The target was the bacterial sporulation initiation inhibitor protein Soj.

Target sequence: MINRKTIAIANQKGGVGKTNITFNLSGALAERKKRILLIDLDQQGNLSSALLNNIYNLDTTIVDILLDDATPVTQVIQKTSFPNIDIIPSNIDLSRIDIHLAAEPDAQYFLVDKLKEIRDSYHYIFIDCPPSLGLATRIGLVAADEVIIPLECHEWAVKGTAYLRGAIAKIRKRANPKLKIMGYLINRFDGRRKLEEIYRDTILESFKGKVFKVHLKNSVKYAETATFKMPITSYLPSSEQAEEYRKLAREILGYG

Starting minibinder sequence: SRPRRRFREVLKSFINLIPRRGNVDDDDDDDDDDDEDEFDEELERQFERLRRARAAYEEDERRR

Structure prediction before any mutation:
């Protein structure tokens, strides 16, 4: 038994770097010999495209285990070119769940039920939720033990985080009582801007103990990781950006 | 500055906004939907308050 946690990465607002965080954090944890399963719950398939070739020709995707109870989860897991990182990929076919599961009262449990079969196989399972509060995000949050909430230091990101916290409270009450926020992850921080400093300082004061110590800086190097399909720790292993993710990985592992 | 202090206070209040717990007769999904609407409405009101406080802070910064 080696499964430690299933962690959702979620925010209501798109563009907060959620998929890039999932991608690079998995690389940093895999560098430390952790066995990682990534689950792409976004029909855009950005996480899947970072790790696999030609996601439009995949034989199986996440949708196959969500729409067919008979399909074992092991049939949809794919190895990547990176040691210790496997993925359940997504593509546009995931849009089918909005129609096919619209009248299914238990749809929110379909992923967690499938994951019971493999919880012993991975140290960490990361669920990359889409930038919405719809069914796919609900499926991810019901399957998770904890949530990482990326946010930027401005008013619209703070608003989106407030809506997500409301959705988490409802899911904790009704469907997943163990669900909790692992932490808030400040992303794309620019310490030269007074307004961002005020947001950061107030976030730290208000969510004391729930904000990751590392604050991810804005950098074009992160966009390059998706283009070259290499996590930052492999792409630029000596960079400041790689060290940011090593620090994040250490915080998750409990080294503080 | 007074506008900076006001902005920080309003921002802190917004960040600490907590979803309302269900009430005692909630055996009905309609009641839960009503609680969700109340939270969303409160959130929107507090967000507008935050935007005004931020704008006042930025106006004060331009005068300096």
């Amino acid at each position: 038994m080696i499964n430690r946690k299933t962690i959702a990465i979620a925010n209501q607002k798109g563009g907060v770097g959620k998929t890039n965080i999932t991608f690079n954090l998995s690389g940093a944890l895999a560098e430390r010999k952790k066995r990682i399963l990534l689950i792409d719950l976004d029909q855009q398939g950005n996480l899947s495209s970072a790790l696999l070739n030609n996601i439009y020709n995949l034989d199986t995707t996440i949708v196959d285990i969500l729409l067919d109870d008979a399909t074992p989860v092991t049939q949809v897991i794919q190895k990547t070119s990176f040691p210790n990182i496997d993925i359940i990929p997504s593509n546009i076919d995931l849009s089918r769940i909005d129609i096919h599961l619209a009248a299914e009262p238990d749809a929110q449990y379909f992923l967690v039920d499938k994951l019971k079969e493999i919880r012993d196989s991975y140290h960490y399972i990361f669920i990359d939720c889409p930038p919405s509060l719809g069914l796919a995000t609900r499926i991810g949050l019901v399957a998770a033990d904890e949530v990482i909430i990326p946010l930027e230091c401005h008013e619209w990101a703070v608003k989106g985080t407030a809506y997500l916290r409301g959705a988490i409270a409802k899911i904790r009450k009704r469907a997943n009582p163990k669900l909790k926020i692992m932490g808030y992850l400040i992303n794309r921080f620019d310490g030269r801007r007074k307004l961002e400093e005020i947001y950061r300082d107030t976030i730290l004061e208000s969510f004391k103990g729930k904000v990751f110590k590392v604050h991810l800086k804005n950098s074009v190097k992160y966009a390059e990781t998706a283009t070259f399909k290499m996590p930052i720790t492999s792409y630029l292993p000596s960079s400041e950006q790689a060290e940011e993710y090593r620090k994040l990985a250490r915080e998750i592992l409990g080294y503080g | 500055s007074r506008p900076r202090r006001r902005f920080r206070e309003v921002l802190k209040s917004f960040i600490n906004l907590i979803p309302r717990r269900g009430n005692v007769d909630d055996d009905d999904d309609d009641d839960d939907d009503d609680d969700e609407d109340e939270f969303d409405e409160e959130l929107e009101r507090q967000f507008e308050r935050l935007r005004r406080a931020r704008a006042a802070y930025e106006e004060d910064e331009r005068r300096r």

All structures and binding effects described here were predicted by computation, and none was measured in a laboratory.

## Mutant 1: Lys12, Asp32, Leu50, Arg51

The binder received histidine in place of Lys12 (first helix), threonine in place of Asp32 (loop), and glutamate and lysine in place of Leu50 and Arg51 (second helix). Lys12 had formed a salt bridge with the target's Glu205, and Asp32 with its Lys173 and Arg174. Leu50 had grazed target Tyr199, and Arg51 target Glu155 and Trp156.

Predicted binding was sharply reduced, and the complex could not be modelled reliably. Lost charge pairs may have contributed, but no single substitution could be blamed.

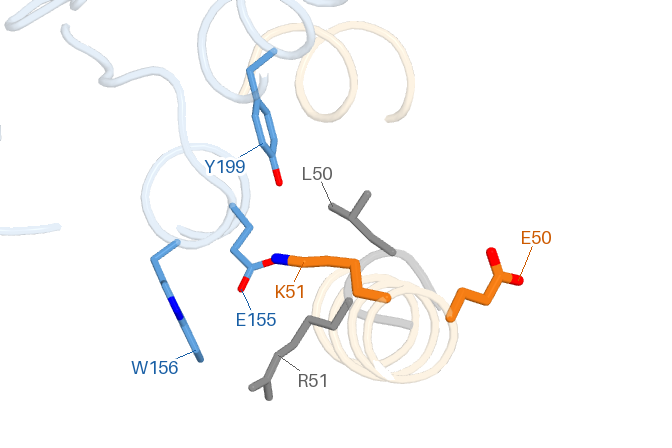
Substitutions at binder positions 50 and 51, overlaid on the parent pose near target Glu155, Trp156 and Tyr199, with old side chains gray, new ones orange and target residues blue. In every panel, a dashed line is a polar contact in that particular model; only those that persist from model to model count as bonds in the text.

## Mutant 2: Leu11

Methionine was put in place of the binder's Leu11, which had rested against target Tyr199 and Thr202. This greatly reduced predicted binding.

Methionine kept both partners and reached target Ile198, but the binder's Lys12, Phe14 and Glu36 lost packing against target Glu205, Ala162 and Lys170, respectively. The longer, more flexible side chain may have fitted less well than branched leucine.

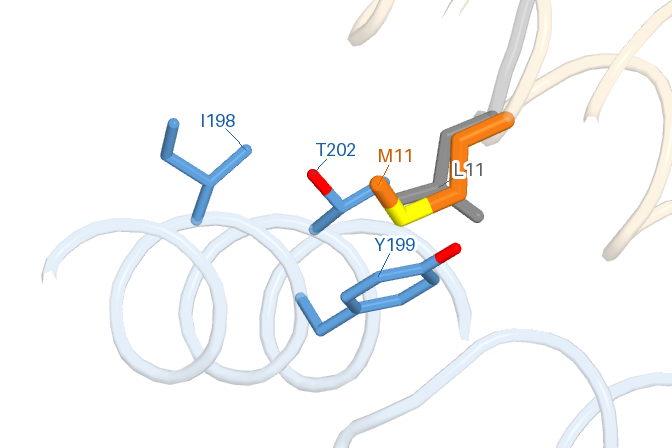
Methionine in place of binder Leu11, with target Ile198, Tyr199 and Thr202.

## Mutant 3: Leu11, Asn16, Asp40, Phe47

This mutant had isoleucine in place of Leu11, aspartate in place of Asn16, phenylalanine in place of Asp40 and glutamate in place of Phe47. On the target, Leu11 had touched Tyr199 and Thr202, Asn16 had hydrogen-bonded to Ser206, Asp40 had met Tyr163, and Phe47 had lain against Glu155, Trp156 and Lys159.

Predicted binding was much reduced, with no dependable binding arrangement. Exchanging an aromatic ring for a negative charge beside target Glu155 was a plausible cause, though it was not isolated.

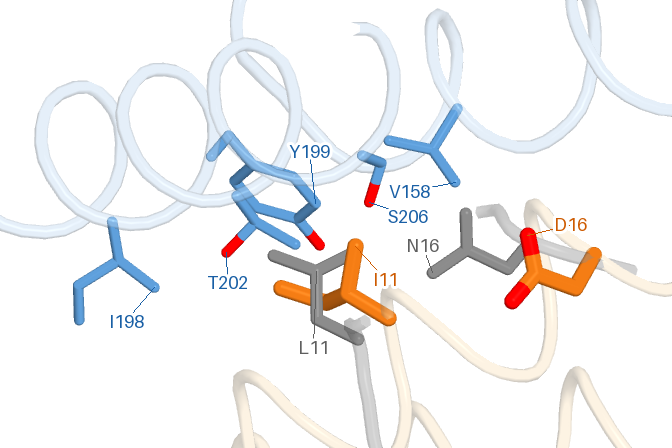
Substitutions at binder positions 11 and 16, with target Val158, Ile198, Tyr199, Thr202 and Ser206.

## Mutant 4: Ile18

Valine was tried in place of the binder's Ile18, a first-helix residue without a consistent target partner. Predicted binding was essentially unchanged. Valine brushed target Arg165, and binder Asp40 left target Tyr163, suggesting that neither contact mattered much here. The parent sequence was kept.

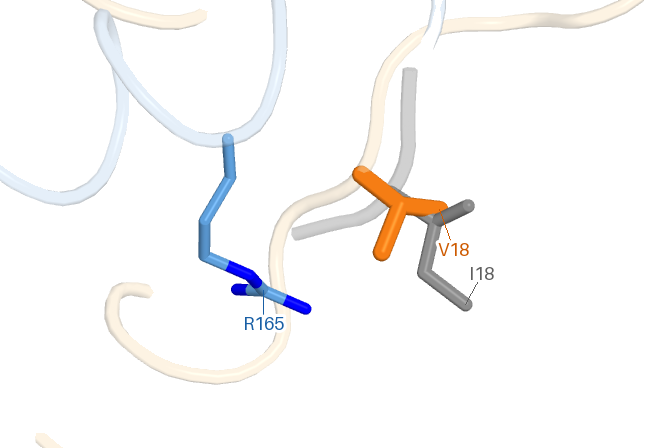
Valine in place of binder Ile18, with target Arg165.

## Mutant 5: Phe7, Phe14, Asp40, Glu44

The binder took isoleucine in place of Phe7, tyrosine in place of Phe14, glutamate in place of Asp40 and threonine in place of Glu44. Phe7 had covered target Leu195, Ile198 and Tyr199, and Phe14 target Val158, Lys159 and Ala162. Both acids had touched target Tyr163, Glu44 through a hydrogen bond, and Glu44 had also paired with target Lys159.

The reduction in predicted binding was large, and the binder's placement became uncertain. Altering both hydrophobic rings while removing a salt bridge may have been too disruptive.

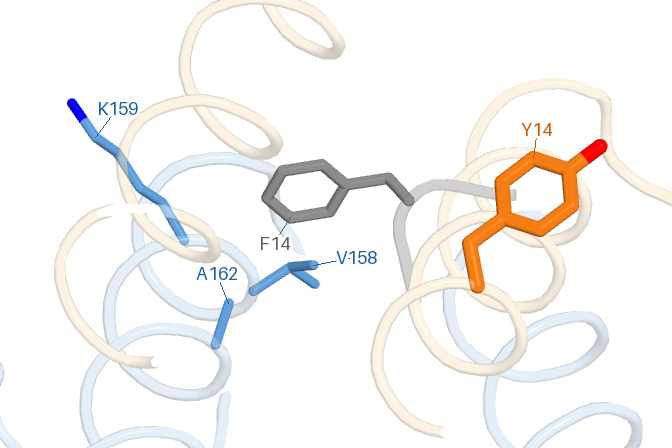
Tyrosine in place of binder Phe14, overlaid on the parent pose with target Val158, Lys159 and Ala162.

## Mutant 6: Arg54

Glutamine went in place of the binder's Arg54, which had made a salt bridge from the second helix to target Glu155 and touched Leu195. Predicted binding was improved, and this mutant became the parent sequence.

Glutamine hydrogen-bonded to target Glu155 and Tyr199 while lying against Leu195 and Tyr199. Binder Arg51 also settled against target Trp156, though Glu36 lost its packing with target Lys170. A shorter, neutral amide, able to donate and accept hydrogen bonds, probably suited this partly hydrophobic site better.

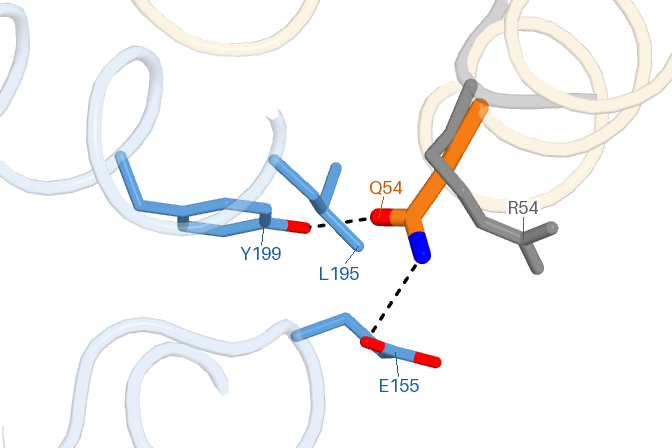
Glutamine in place of binder Arg54, with target Glu155, Leu195 and Tyr199.

## Mutant 7: Leu11

The new parent sequence was given methionine in place of Leu11, which now touched target Ile198, Tyr199 and Thr202. Predicted binding was reduced.

Methionine had the same partners, but binder Ile15 lost its backbone hydrogen bond to target Arg165 and its contact with Ser206. In both backgrounds, methionine seemed to unsettle its neighbors along the helix.

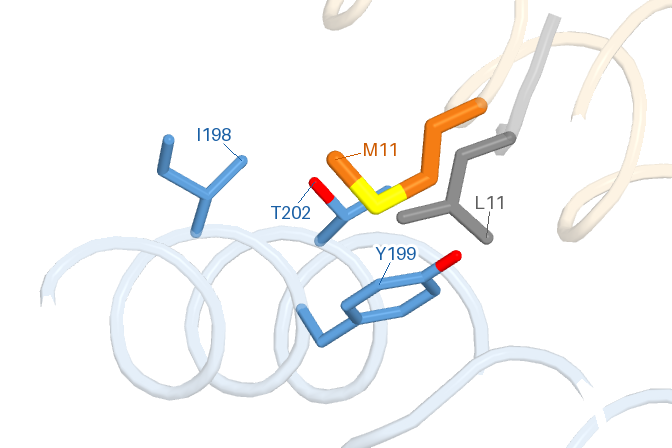
Methionine in place of Leu11 in the Gln54 binder, with target Ile198, Tyr199 and Thr202.

## Mutant 8: Glu36, Asp40, Arg51, Tyr57

The binder's second helix received tryptophan in place of Glu36, phenylalanine in place of Asp40, isoleucine in place of Arg51 and lysine in place of Tyr57. On the target, Glu36 had paired with Lys170, Asp40 had touched Tyr163, Arg51 had paired with Glu155 and leaned on Trp156, and Tyr57 had covered Leu195 and Ile198.

Predicted binding was severely reduced, and no trustworthy complex emerged. The loss of salt bridges or of the ring at position 57 could have been responsible.

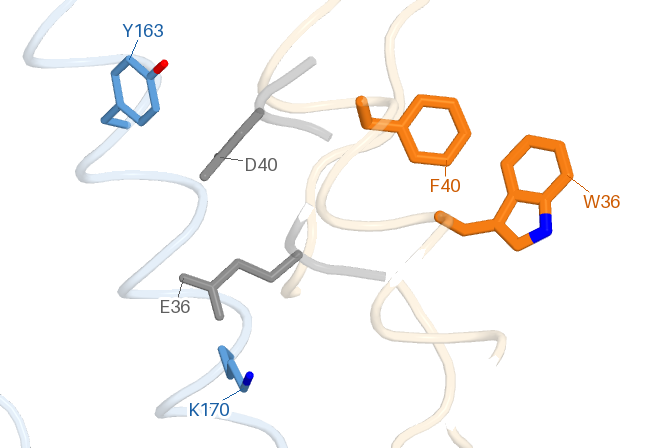
Substitutions at binder positions 36 and 40, overlaid on the parent pose with target Tyr163 and Lys170.

## Mutant 9: Asp30, Asp31, Asp32, Glu58

Serine, asparagine and isoleucine stood in place of the binder's loop residues Asp30, Asp31 and Asp32, with valine in place of Glu58. Only Asp32, near target Lys170 and Arg174, and Glu58, near target Leu195, had made even light contact.

Predicted binding stayed about the same, and the parent sequence remained. Of the new residues, only Ile32 held a target partner, Arg174. These peripheral acids appeared dispensable.

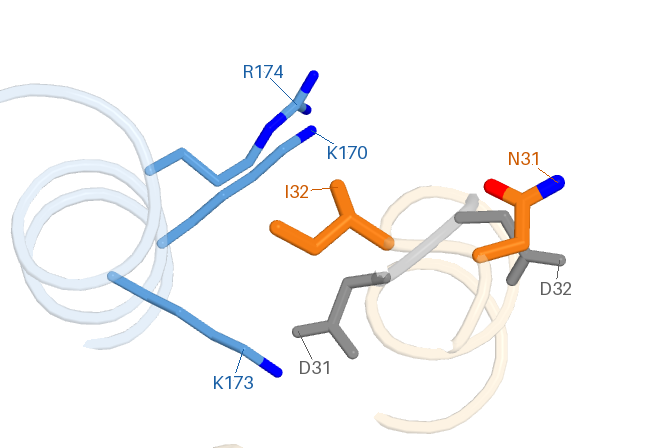
Substitutions at binder positions 31 and 32, with target Lys170, Lys173 and Arg174.

## Mutant 10: Ser13, Asp40, Glu48, Tyr57

This binder carried arginine in place of Ser13, phenylalanine in place of both Asp40 and Tyr57, and alanine in place of Glu48. Asp40 had touched target Tyr163, and Tyr57 target Leu195 and Ile198; the others had no regular partners.

Predicted binding was little changed, so none was adopted. Phe40 still met target Tyr163, Phe57 added target Lys194, and binder Phe39 reached target Gly166. The tyrosine hydroxyl seemed unnecessary, and Phe40 alone was unlikely to explain mutants 3 and 8.

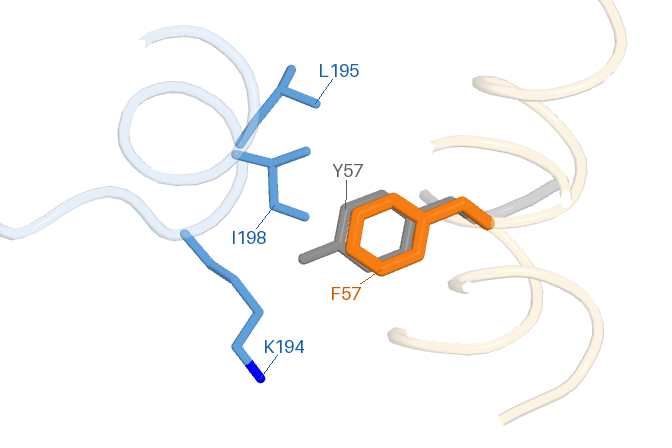
Phenylalanine in place of binder Tyr57, with target Lys194, Leu195 and Ile198.

## Mutant 11: Leu43

Methionine was placed in the second helix in place of the binder's Leu43, which had sat against target Lys159, Ala162 and Tyr163. Predicted binding held level, and leucine stayed. Methionine retained target Ala162 and Tyr163 but not Lys159, so this site appeared more forgiving than position 11.

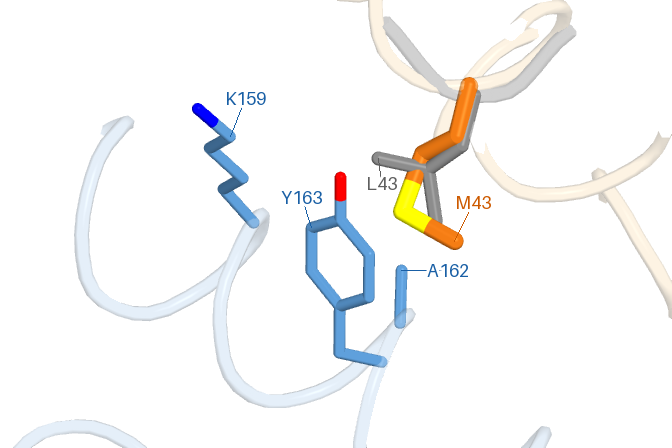
Methionine in place of binder Leu43, with target Lys159, Ala162 and Tyr163.

## Mutant 12: Arg51

The sole substitution was asparagine in place of the binder's Arg51, which had paired with target Glu155 and rested on Trp156. It reduced predicted binding drastically, leaving the complex poorly defined. Short, polar asparagine probably could not supply the reach and packing surface of arginine.

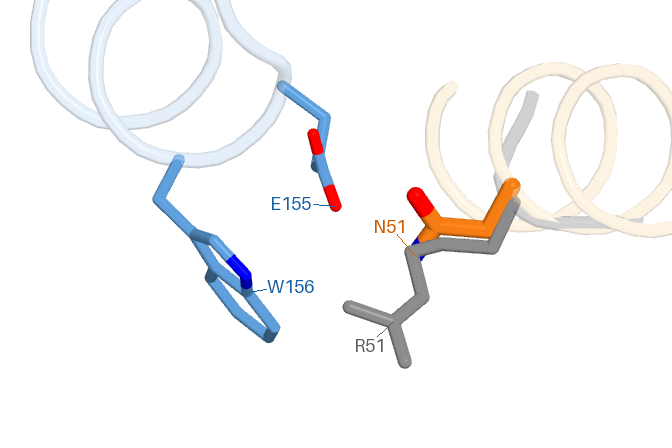
Asparagine in place of binder Arg51, overlaid on the parent pose with target Glu155 and Trp156.

## Mutant 13: Asn16, Ile18, Asp26, Arg51

The binder had serine in place of Asn16, glutamate in place of Ile18, tryptophan in place of Asp26 and methionine in place of Arg51. Asn16 had hydrogen-bonded to target Ser206, and Arg51 had engaged target Glu155 and Trp156; the others had lacked stable partners.

Predicted binding was roughly unchanged, and the parent sequence stood. Ser16 only skimmed target Ser206, Glu18 formed a salt bridge with target Arg165, Trp26 found no partner, and Met51 lay against target Glu155. Length may have mattered more than charge at position 51, although the new salt bridge could have offset a loss.

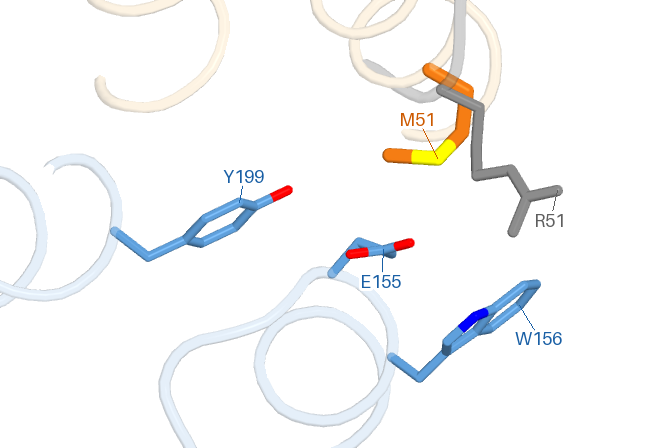
Methionine in place of binder Arg51, with target Glu155, Trp156 and Tyr199.

## Mutant 14: Asp28

Glutamate was introduced in place of the binder's Asp28, a loop residue with no lasting target contact. There was no appreciable change in predicted binding, and it was not retained. Glutamate likewise found no partner, and a new salt bridge between binder Arg8 and target Glu205 brought no evident benefit.

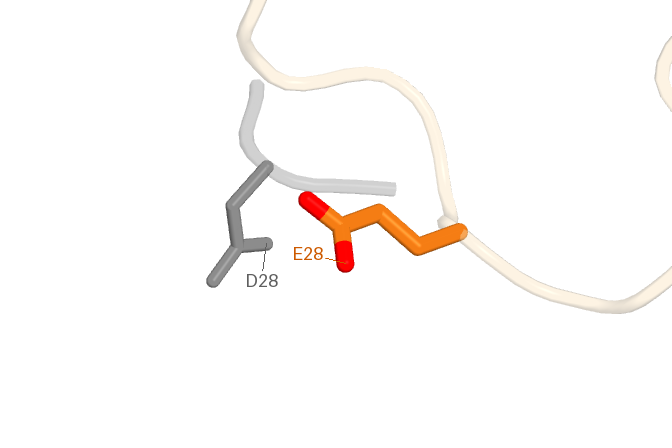
Glutamate in place of binder Asp28, with the parent overlaid on the new pose and no target residue near enough to draw.

## Mutant 15: Arg4, Ser13, Pro19, Tyr57

The binder received glutamate in place of Arg4, arginine in place of Ser13, leucine in place of Pro19 and phenylalanine in place of Tyr57. On the target, Arg4 had grazed Ile198, Pro19 had touched Gly166 and Ala169, and Tyr57 had covered Leu195 and Ile198. Ser13 had no consistent partner.

The combination improved predicted binding and became the parent sequence. Glu4 formed a salt bridge with target Lys194 and touched Ile198, Phe57 added target Lys194, and Arg13 stayed unengaged. Leu19 met target Ser206 and Phe207, while binder Ile18 reached target Val158 and Ala162. Both hydrogen-bonded through their backbones to target Arg165, as Ile15 no longer did.

Since Arg13 and Phe57 had brought no gain within mutant 10, the charge reversal beside Lys194 or the rearranged helix end seemed likelier causes.

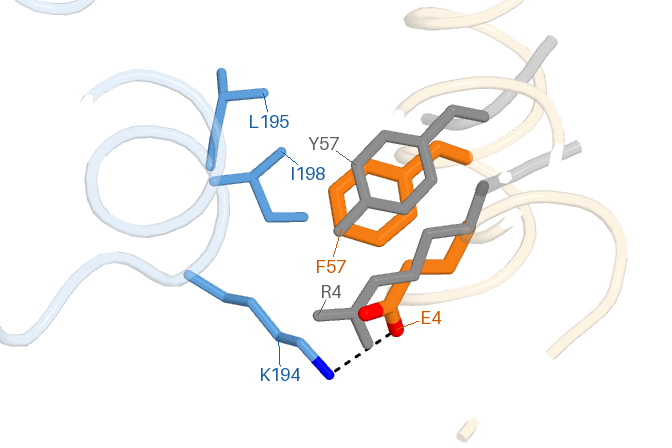
Substitutions at binder positions 4 and 57, with target Lys194, Leu195 and Ile198.

## Mutant 16: Gln54

Histidine was tested in place of the binder's Gln54, which had hydrogen-bonded to target Glu155 and Tyr199 and touched Leu195 and Tyr199. Predicted binding was reduced.

Histidine kept only target Leu195, and binder Arg64 came close to the like-charged target Lys194. The rigid ring probably could not reproduce glutamine's hydrogen-bond geometry.

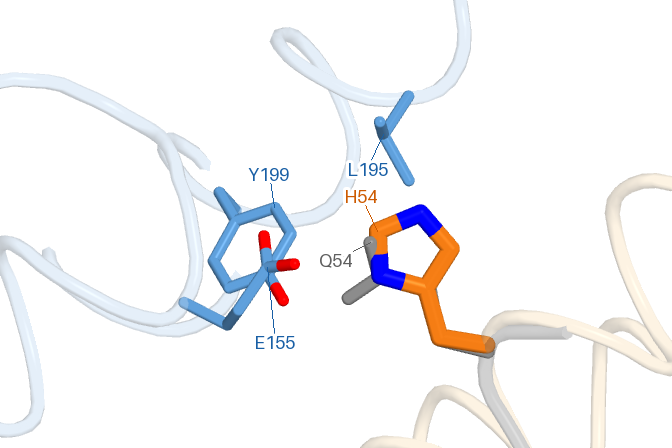
Histidine in place of binder Gln54, with target Glu155, Leu195 and Tyr199.

## Mutant 17: Leu19

Proline was restored in place of the binder's Leu19, which had touched target Ser206 and Phe207 and made a backbone hydrogen bond to Arg165. Predicted binding was effectively unchanged, so leucine remained.

Proline kept the hydrogen bond and the Phe207 contact, and binder Ile18 also reached target Phe207. Leucine thus seemed inessential to the gain in mutant 15, pointing toward Glu4, although that substitution was never tested alone.

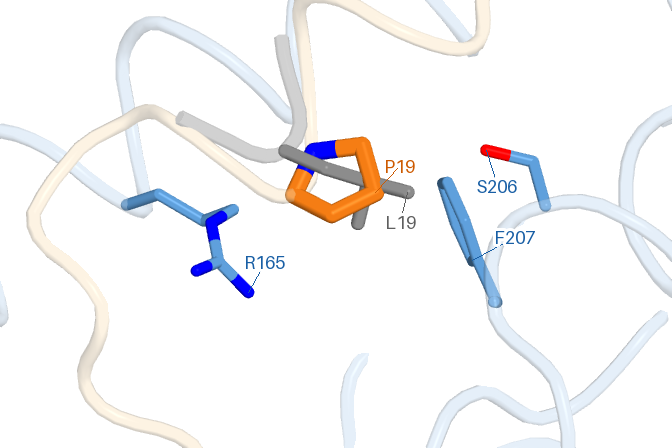
Proline in place of binder Leu19, with target Arg165, Ser206 and Phe207.

## What the predictions favored

The best design was mutant 15, carrying Glu4, Arg13, Leu19, Gln54 and Phe57. Its predicted binding was greatly improved over the start, and its interface was modelled with confidence.

Final sequence: SRPERRFREVLKRFINLILRRGNVDDDDDDDDDDDEDEFDEELERQFERLRRAQAAFEEDERRR

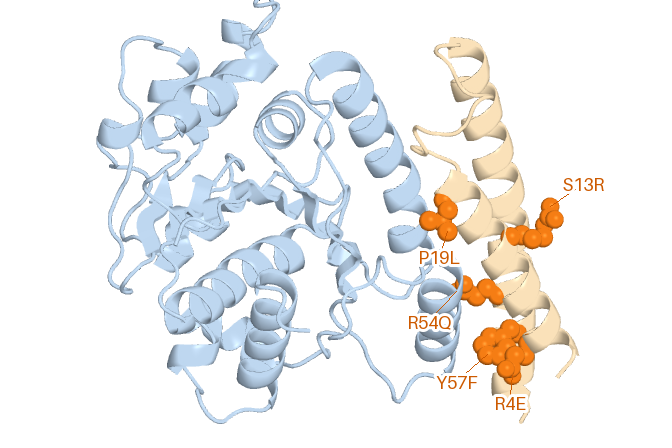
The final complex, with the target pale blue, the binder pale orange and side chains differing from the start as orange spheres.

The predictions favored two binder helices presenting hydrophobic side chains to a helical face of Soj. Phe7, Leu11 and Phe57 covered the target patch of Leu195, Ile198 and Tyr199, while Phe14, Ile15, Ile18 and Leu19 continued toward target Val158 and Phe207. Leu43 and Phe47 met the target's Glu155-to-Tyr163 stretch. Most of these roles were inferred from contacts, with leucine at position 11 the best tested.

Among polar contacts, the clearest preference was glutamine at binder position 54, linking target Glu155 and Tyr199. Position 51 appeared to need a long side chain near target Glu155 and Trp156. Complementary charges lined the edges, with binder Glu4, Lys12, Glu36 and Glu44 facing target Lys194, Glu205, Lys170 and Lys159, respectively. The tested loop positions offered little to gain.

The predictions argued against methionine at binder position 11, asparagine at 51, arginine or histidine at 54, and combinations that removed aromatic anchors and polar contacts together.